Designing an antibody Fv against a DUF4296 protein

A tryptophan, the only one in the sequence, sat among the aromatic residues of a helical site on the target, a DUF4296 domain-containing protein from the Bacteroidota/Chlorobiota group.

Target sequence: MKRYLLFLFSIFIILMACSHSDKDKERFMRCYKEILVARERYQDTTIANAEVIKTYRRNKYSEEQFFEDWRYYTQDPEEFIIMMDSIRTRAQRELMKLEKSK

Starting antibody Fv: VH: EVQLLESGPGLVKPSQTLSLTCTVSGGSISGPFVLWSWIRQHPGKGLEWIGYIFTGRTTNYNPSLKSRVAMSVDTSKNQFSLTLSSVTAADTAVYYCARLDLDYGGFDIWGQGTLVTVSS VL: DIQMTQSPSSLSASVGDRVTIACRASQSILSFVNWYQQKPGKAPKLLIYATSRLFSGVPSRFSGSGSGTDFTLTISSVRPEDFATYFCQQGVITPATFGQGTKVDIK

Modelled complex:
């Protein structure tokens, strides 16, 4: 009886840890977009990589969490294609704005 | 400049396990926004993706190979590795390690490749 | 899985010719096609990513276009060093898949 309840509670925790919300998706997309922008803005690889690390931190990511989310979203191909199109479009738009303001 | 080099035995007998290691030089295997991959090319044929790995934790394998493939990372040696179990002649190929850069969405750095022949 | 189908399988061209290689995806991948060049005995090299973006150090005679399912690699004026096999590739949908290749022979 008690072991059965502990087993069910463990399954519930695992299922809750695997769920992704609309907020989680927006954070992933924002982080990815910001990284693309940073890599285009900073031609020096050392500076660009430091900006990527700051971008993870700013978006409340560890690097491993970001790659886990990347793997998660790539498993839904129709949705991931839409996400990537949005990510790259937003990045291109932001870069165009930065170029004009210079 | 980051460079990749495959190493391992060039000849493997059928039913044995193929083991390869990729050594990363000129940069860290823990560099941001990249994944590490194995890709193979059969004689006179196209390229087949085997899998990705992220710093020794999460892997993503080609479904066609998933039951036989394992990948791992050794950050202290700046290396990542491939094992392929229960090999047959169909596994004869040139094996490449490659870096997937998520900025490009493509494999921007490749090793030189190593031929692995499966023969009795 | 996404099949990537290239045409032609091979072609011959003279120096200075315009070469066009087609790639078709079995379902829409929007603009997420990469192109690679492979010379005999060598590893592939990334030429073009995101359909039309030139990778660092790639000569401007290479260009890419397309969207959805139909994509094209163009070499505007073929040089002797362009003798190679060319592959299209998608990695936006797992598993990553490559076209079967197009061998370009220089006459």
């Amino acid at each position: 009886m008690k072991r059965y309840l502990l087993f069910l509670f463990s399954i519930f925790i695992i299922l809750m840890a695997c769920s992704h919300s609309d907020k989680d998706k927006e954070r992933f997309m924002r982080c990815y977009k910001e990284i693309l922008v940073a890599r285009e803005r900073y031609q020096d690889t050392t500076i660009a990589n430091a900006e990527v690390i700051k971008t993870y931190r700013r978006n409340k990511y560890s690097e491993e969490q970001f790659f886990e989310d990347w793997r998660y979203y790539t498993q839904d191909p129709e949705e991931f294609i839409i996400m990537m199109d949005s990510i790259r479009t937003r990045a291109q738009r932001e870069l165009m704005k930065l170029e004009k303001s210079k | 400049e980051v460079q990749l080099l495959e190493s391992g035995p060039g000849l493997v007998k059928p039913s044995q396990t193929l083991s390869l290691t990729c050594t990363v030089s000129g940069g860290s295997i823990s560099g941001p926004f990249v994944l590490w991959s194995w890709i193979r090319q059969h004689p006179g044929k196209g390229l087949e993706w085997i899998g990705y790995i992220f710093t020794g934790r999460t892997t993503n394998y080609n479904p066609s190979l998933k039951s036989r493939v394992a990948m791992s990372v050794d950050t202290s040696k700046n290396q990542f590795s491939l094992t392929l179990s229960s090999v047959t002649a169909a596994d004869t190929a040139v094996y490449y390690c490659a870096r997937l850069d998520l900025d490009y969405g493509g494999f921007d750095i490749w090793g030189q490749g190593t031929l692995v022949t499966v023969s009795s | 899985d996404i099949q990537m189908t290239q045409s032609p399988s091979s072609l011959s061209a003279s120096v200075g010719d315009r070469v066009t290689i087609a790639c078709r995806a079995s379902q829409s991948i929007l603009s997420f096609v990469n192109w690679y060049q492979q010379k005999p005995g060598k590893a592939p090299k990334l030429l073009i990513y995101a359909t039309s973006r030139l990778f660092s150090g790639v000569p401007s005679r290479f260009s890419g276009s397309g969207s959805g399912t139909d994509f094209t690699l163009t070499i505007s004026s073929v040089r002797p060093e362009d003798f190679a096999t060319y592959f299209c590739q998608q990695g936006v949908i797992t598993p990553a898949t490559f076209g079967q290749g197009t061998k370009v022979d220089i006459k």

All structures and effects on binding here were a prediction model's plausible guesses, not measurements. HC and LC mark the binder's heavy and light chains, each numbered sequentially rather than by an antibody scheme. Each mutant was made from the best design so far, called the parent.

At the start, target W70 touched HC L35, Y52, L100 and L102. The heavy chain also reached target Y32, F66 and F67 and the charged R39, E68, R71 and R88, while the light chain covered a stretch from target P77 to R88.

1. Where HC F33->A/F54->M was made, predicted affinity fell sharply. In the parent, HC F33 in CDR-H1 lay against target Y32, I35, R39 and F66, and HC F54 in CDR-H2 against target F67. The mutant could not be placed reliably. Losing the aromatic rings probably removed useful packing, but the blame could not be divided between the mutations.

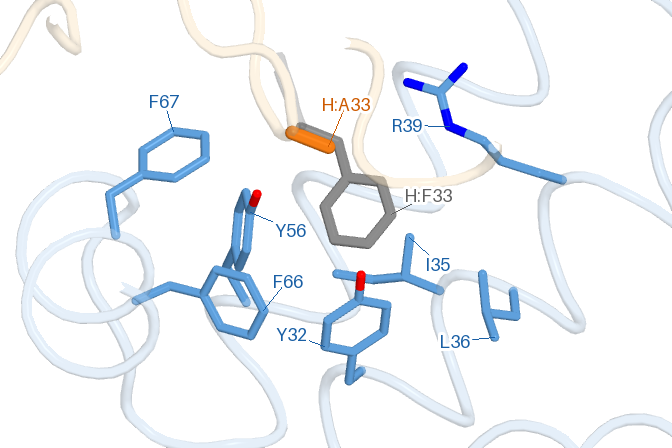
HC F33->A overlaid on the parent's pose, with the old side chain gray, the new one orange, and target Y32, I35, R39 and F66 among the residues in blue. Each close-up shows one of several predicted models, with close polar atoms joined by dashes; some don't hold up in repeat predictions, and the text doesn't count them.

2. What LC V92->T produced was much weaker predicted binding. The valine, in CDR-L3, had rested on target F80 and I81, and the mutant had no dependable binding mode. Threonine has nearly the shape of valine but trades a methyl for a hydroxyl, which was probably costly to bury against these nonpolar residues.

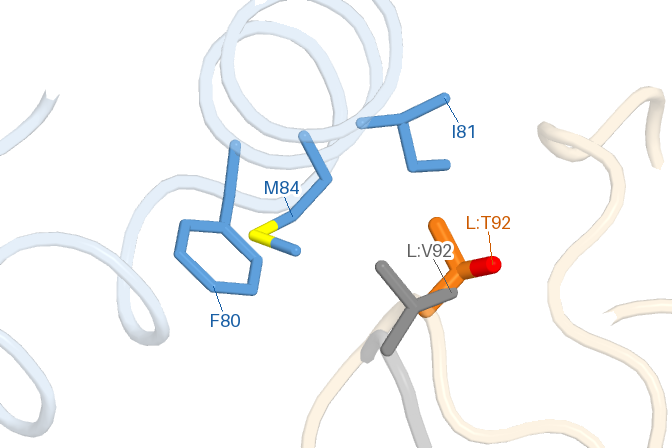
LC V92->T overlaid on the parent's pose, beside target F80, I81 and M84.

3. HC L102->I likely made the Fv a looser binder than the parent. This CDR-H3 leucine had packed against target F67 and W70 while its backbone hydrogen-bonded to target Y32. With isoleucine, the placement became uncertain. The isomers are similarly hydrophobic, so branching closer to the backbone may have disturbed the fit.

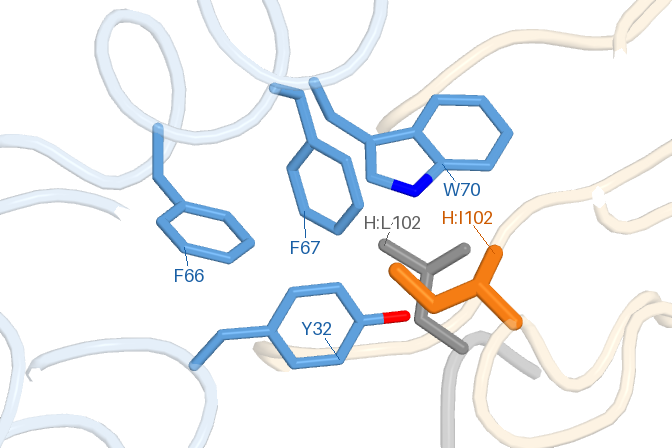
HC L102->I with target Y32, F66, F67 and W70.

4. One would have expected the HC F54->R mutant to bind far more weakly than the parent. Phenylalanine had met target F67 ring against ring, whereas arginine yielded no trustworthy complex. A flexible, charged side chain was presumably a poor partner for that aromatic surface, even with target E63 and E64 nearby.

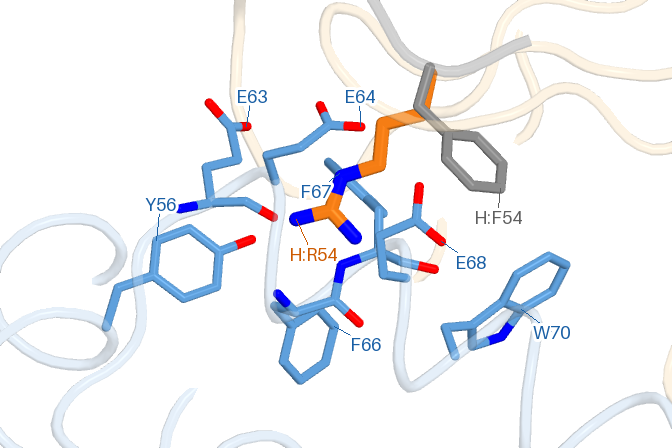
HC F54->R overlaid on the parent's pose, near target E63, E64, F67 and E68.

5. HC Y52->W was predicted to render the Fv far less potent at binding. The CDR-H2 tyrosine had leaned on target W70, and no clear arrangement emerged for its replacement. An aromatic ring alone was apparently not enough, perhaps because the larger indole did not fit.

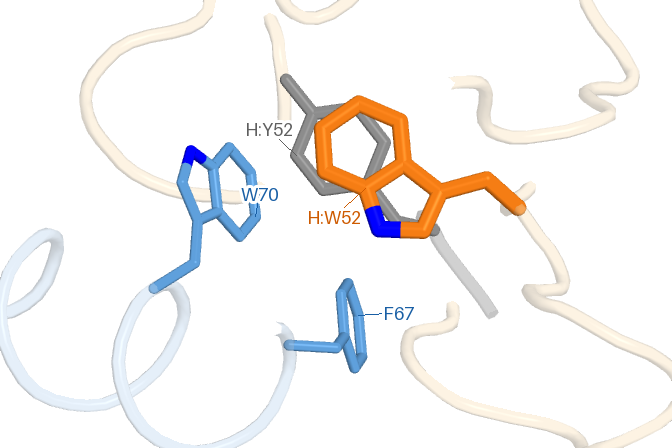
HC Y52->W with target F67 and W70.

6. Where HC F33->G/T58->K was made, computed affinity dropped steeply. Glycine removed the ring that had touched target Y32, I35, R39 and F66. Lysine replaced a CDR-H2 threonine that had hydrogen-bonded to target E68 and contacted target R71. With no reliable pose, lost packing, a looser loop and repulsion from that arginine all remained possible causes.

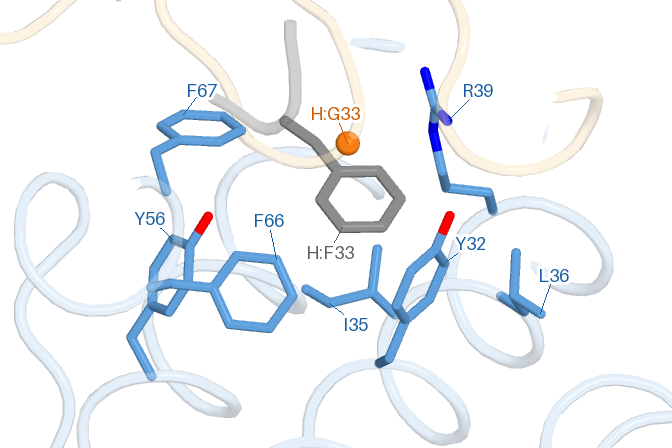
HC F33->G with target Y32, I35, R39 and F66.

7. What HC Y52->R/L102->M produced was far weaker modelled binding. Both original residues had bordered target W70, and the leucine also met target F67. The mutant's position was unresolved. Two more flexible side chains, one charged, may have cradled the tryptophan poorly, though neither mutation was tested alone.

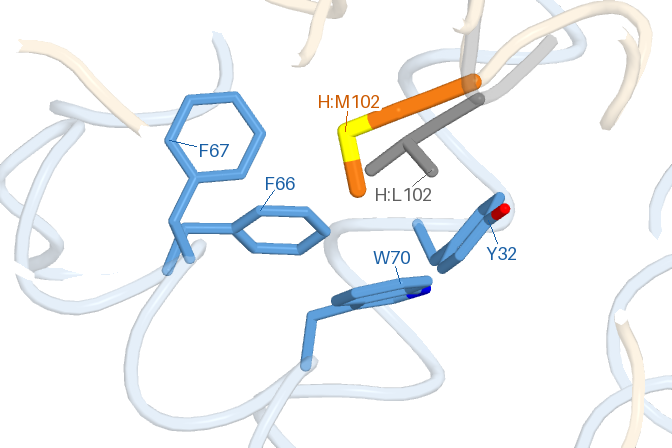
HC L102->M overlaid on the parent's pose, with target Y32, F66, F67 and W70.

8. HC T58->I/G105->N likely made the Fv a tighter binder, and this mutant became the parent. HC I58 gave up the hydrogen bond to target E68 but still touched E68 and R71 and now reached target E64 and F67. In CDR-H3, where glycine had only grazed target R88, HC N105 hydrogen-bonded to target Y32. LC V92 lost its contact with target I81. The broader packing, the new hydrogen bond or both could have supplied the gain.

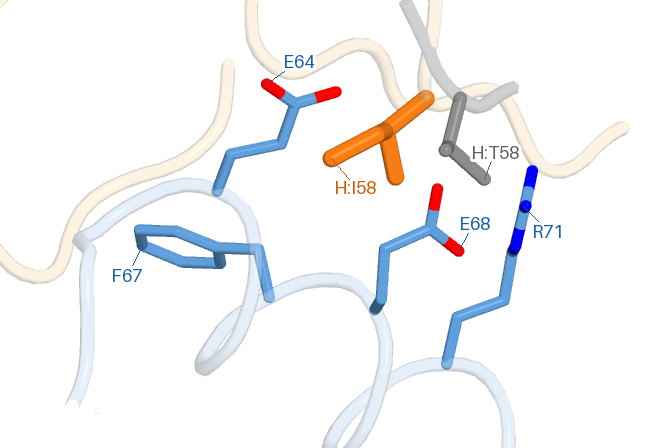
HC T58->I with target E64, F67, E68 and R71.

9. One would have expected the HC I58->H/LC L30->K mutant to bind much more weakly than its new parent. The isoleucine had spanned target E64, F67, E68 and R71, and the CDR-L1 leucine had covered target I81 and D85. No convincing complex was found. Both mutations put polar groups where hydrocarbon had packed, a cost that nearby acidic residues apparently did not repay.

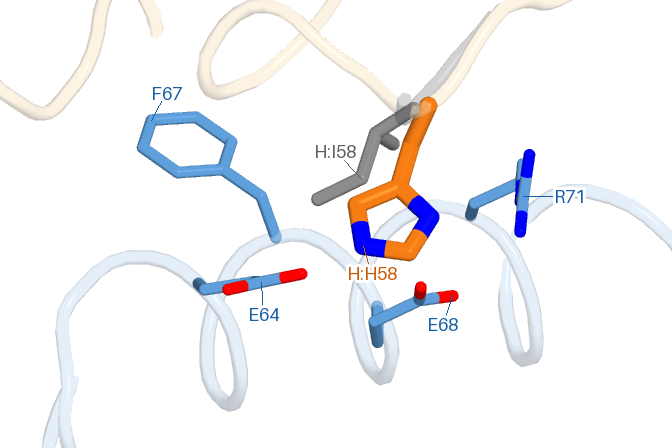
HC I58->H overlaid on the parent's pose, with target E64, F67, E68 and R71.

10. HC V34->L/L102->V rendered the Fv far less potent at binding in the prediction. HC V34 in CDR-H1 had only brushed target F67, while HC L102 had sat against F67 and W70. The mutant's contacts could not be assigned. Valine branches early, like the isoleucine of mutant 3, and is shorter too, but added bulk at HC 34 might also have distorted its loop.

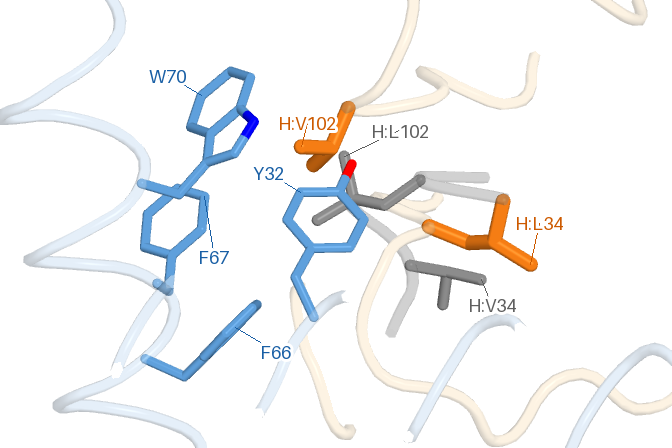
HC V34->L/L102->V with target Y32, F66, F67 and W70.

11. Where HC F33->M was made, predicted affinity plunged. The parent's ring had nestled among target Y32, I35, L36, R39 and F66, and methionine gave no settled pose. This single mutation isolated the position as mutants 1 and 6 had not, suggesting that the pocket needed a flat, rigid ring as well as hydrophobicity.

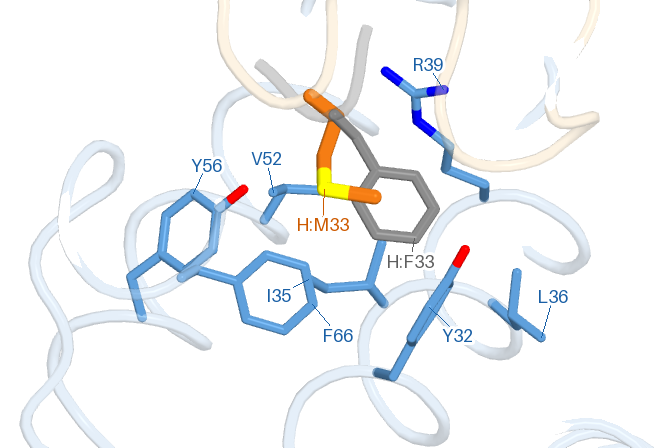
HC F33->M with target Y32, I35, L36, R39 and F66.

12. What HC D103->Q produced was tighter predicted binding, and the mutation was carried forward. The CDR-H3 aspartate had formed a salt bridge with target R39 and a backbone hydrogen bond to target R88. Glutamine showed neither, but hydrogen-bonded to R39 and kept the packing against target L36 and R39. HC F54 also gained contact with target E64. The longer, neutral amide may have been easier to bury than a carboxylate.

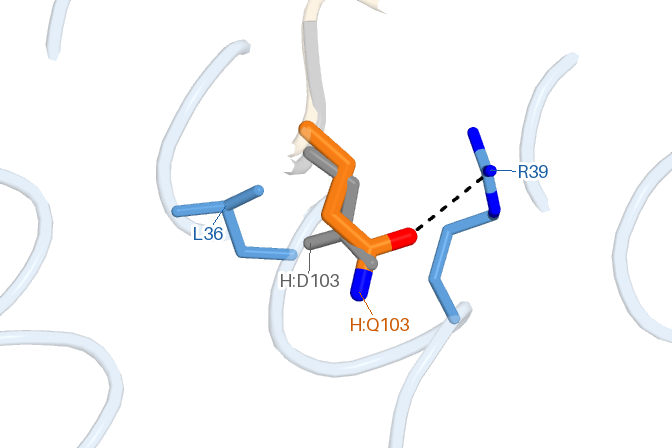
HC D103->Q with target L36 and R39.

13. HC P32->N/LC L30->W likely made the Fv a far looser binder. The CDR-H1 proline had pressed against target N49 and V52, whereas asparagine merely skimmed target R39 and N49. Neighbouring HC F33 lost a backbone hydrogen bond to target E63. LC W30 still touched target I81, as the leucine had. The visible losses pointed to CDR-H1, which proline may have braced, but did not clear the tryptophan.

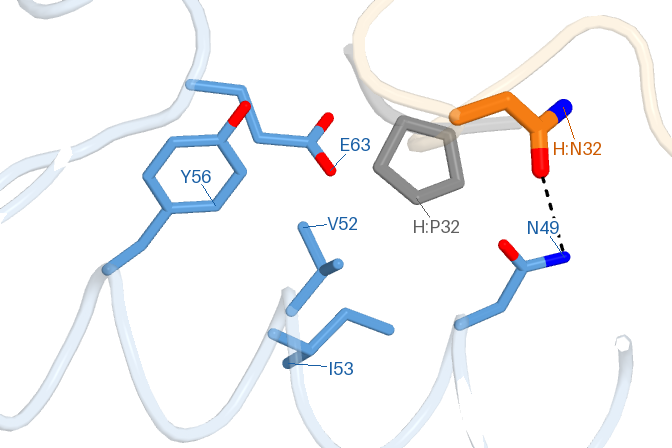
HC P32->N with target N49, V52, I53, Y56 and E63.

14. One would have expected the LC F32->L mutant to bind far more weakly than the parent. The CDR-L1 phenylalanine had contacted target I81 and M84. Leucine retained only I81, and the Fv shifted on the target. In this background, the smaller side chain seemed unable to maintain the original seating.

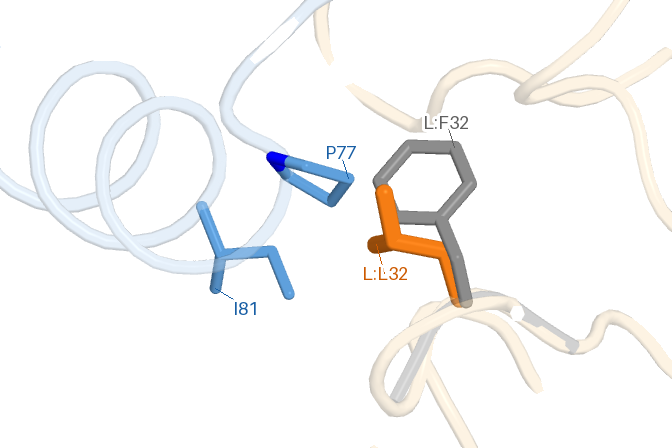
LC F32->L with target P77 and I81, the parent overlaid on the mutant's pose.

15. HC L102->N/LC V92->I was predicted to render the Fv much less potent at binding. The leucine had lain on target F67 and W70, and the valine on target T74 and F80. The mutant could not be positioned with confidence. A polar amide probably suited the aromatic patch badly, although the extra carbon at LC 92 could also have caused crowding.

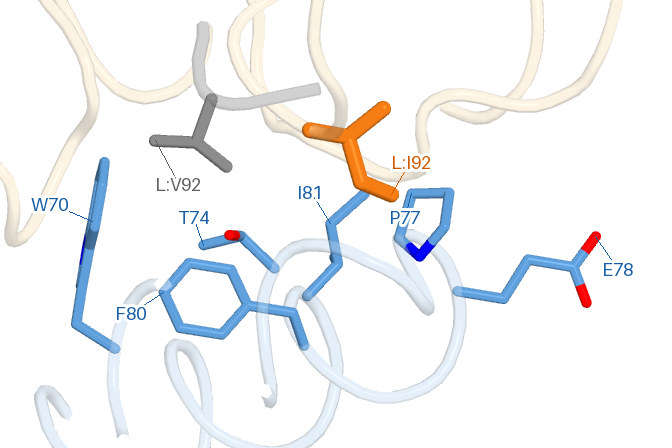
LC V92->I overlaid on the parent's pose, near target W70, T74, F80 and I81.

16. Where HC G56->S/LC F32->L was made, predicted affinity climbed, and this mutant became the parent. This time LC L32 kept both target I81 and M84. Hydrogen bonds appeared from HC N105 to target R88 and from framework LC Y49 to target E40, while that from HC Q103 to target R39 disappeared. Only the CDR-H2 serine distinguished this design from mutant 14, yet like the glycine it had no consistent target contact. Its contacts therefore did not explain the reversal, though it may have acted by restricting the loop's shape.

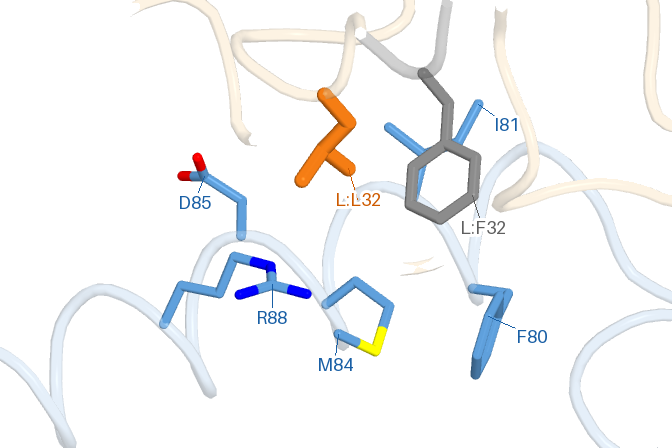
LC F32->L with target F80, I81, M84, D85 and R88.

17. What HC I58->V produced was weaker computed binding, so the parent was retained. Isoleucine had packed against target E64, F67 and E68, but valine, one carbon smaller, scarcely reached these or target R71. HC L100 gained contact with target W70, while LC R53 lost its salt bridge with target E40. Reach seemed to matter here along with hydrophobicity.

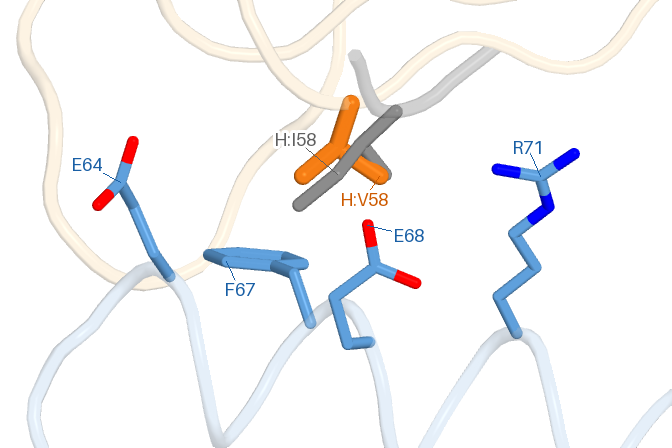
HC I58->V with target E64, F67, E68 and R71.

The best design overall was mutant 16, carrying HC G56->S/T58->I/D103->Q/G105->N and LC F32->L. Its interface was modelled with confidence, and it was predicted to bind far better than the starting Fv.

Final sequence: VH: EVQLLESGPGLVKPSQTLSLTCTVSGGSISGPFVLWSWIRQHPGKGLEWIGYIFTSRITNYNPSLKSRVAMSVDTSKNQFSLTLSSVTAADTAVYYCARLDLQYNGFDIWGQGTLVTVSS VL: DIQMTQSPSSLSASVGDRVTIACRASQSILSLVNWYQQKPGKAPKLLIYATSRLFSGVPSRFSGSGSGTDFTLTISSVRPEDFATYFCQQGVITPATFGQGTKVDIK

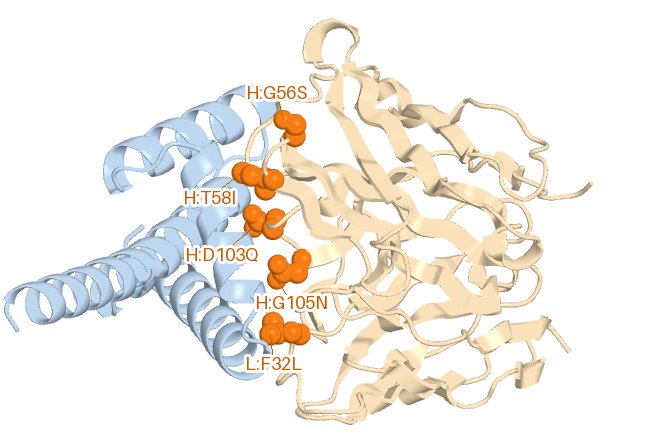
The final complex, with the target pale blue, the binder pale orange and the side chains that differ from the start as orange spheres.

The predictions favored a closely fitted hydrophobic core. That meant phenylalanine at HC 33 for target Y32, I35, L36 and F66, and leucine at HC 102, tyrosine at HC 52 and phenylalanine at HC 54 around target F67 and W70. Isoleucine at HC 58 extended this patch, and valine at LC 92 suited the surface around target F80. HC P32 and LC L30 also appeared worth keeping, although they were changed only in double mutants.

At the polar edge, the predictions favored neutral amides: glutamine at HC 103 beside target L36 and R39 and, less certainly, asparagine at HC 105 for target Y32 and R88. LC Y49 and R53 supplied partners for target E40. Leucine at LC 32 was favored only together with serine at HC 56. The changes they argued against were removing core rings, putting polar or charged groups on nonpolar patches, and altering the size or branching of side chains that already fitted.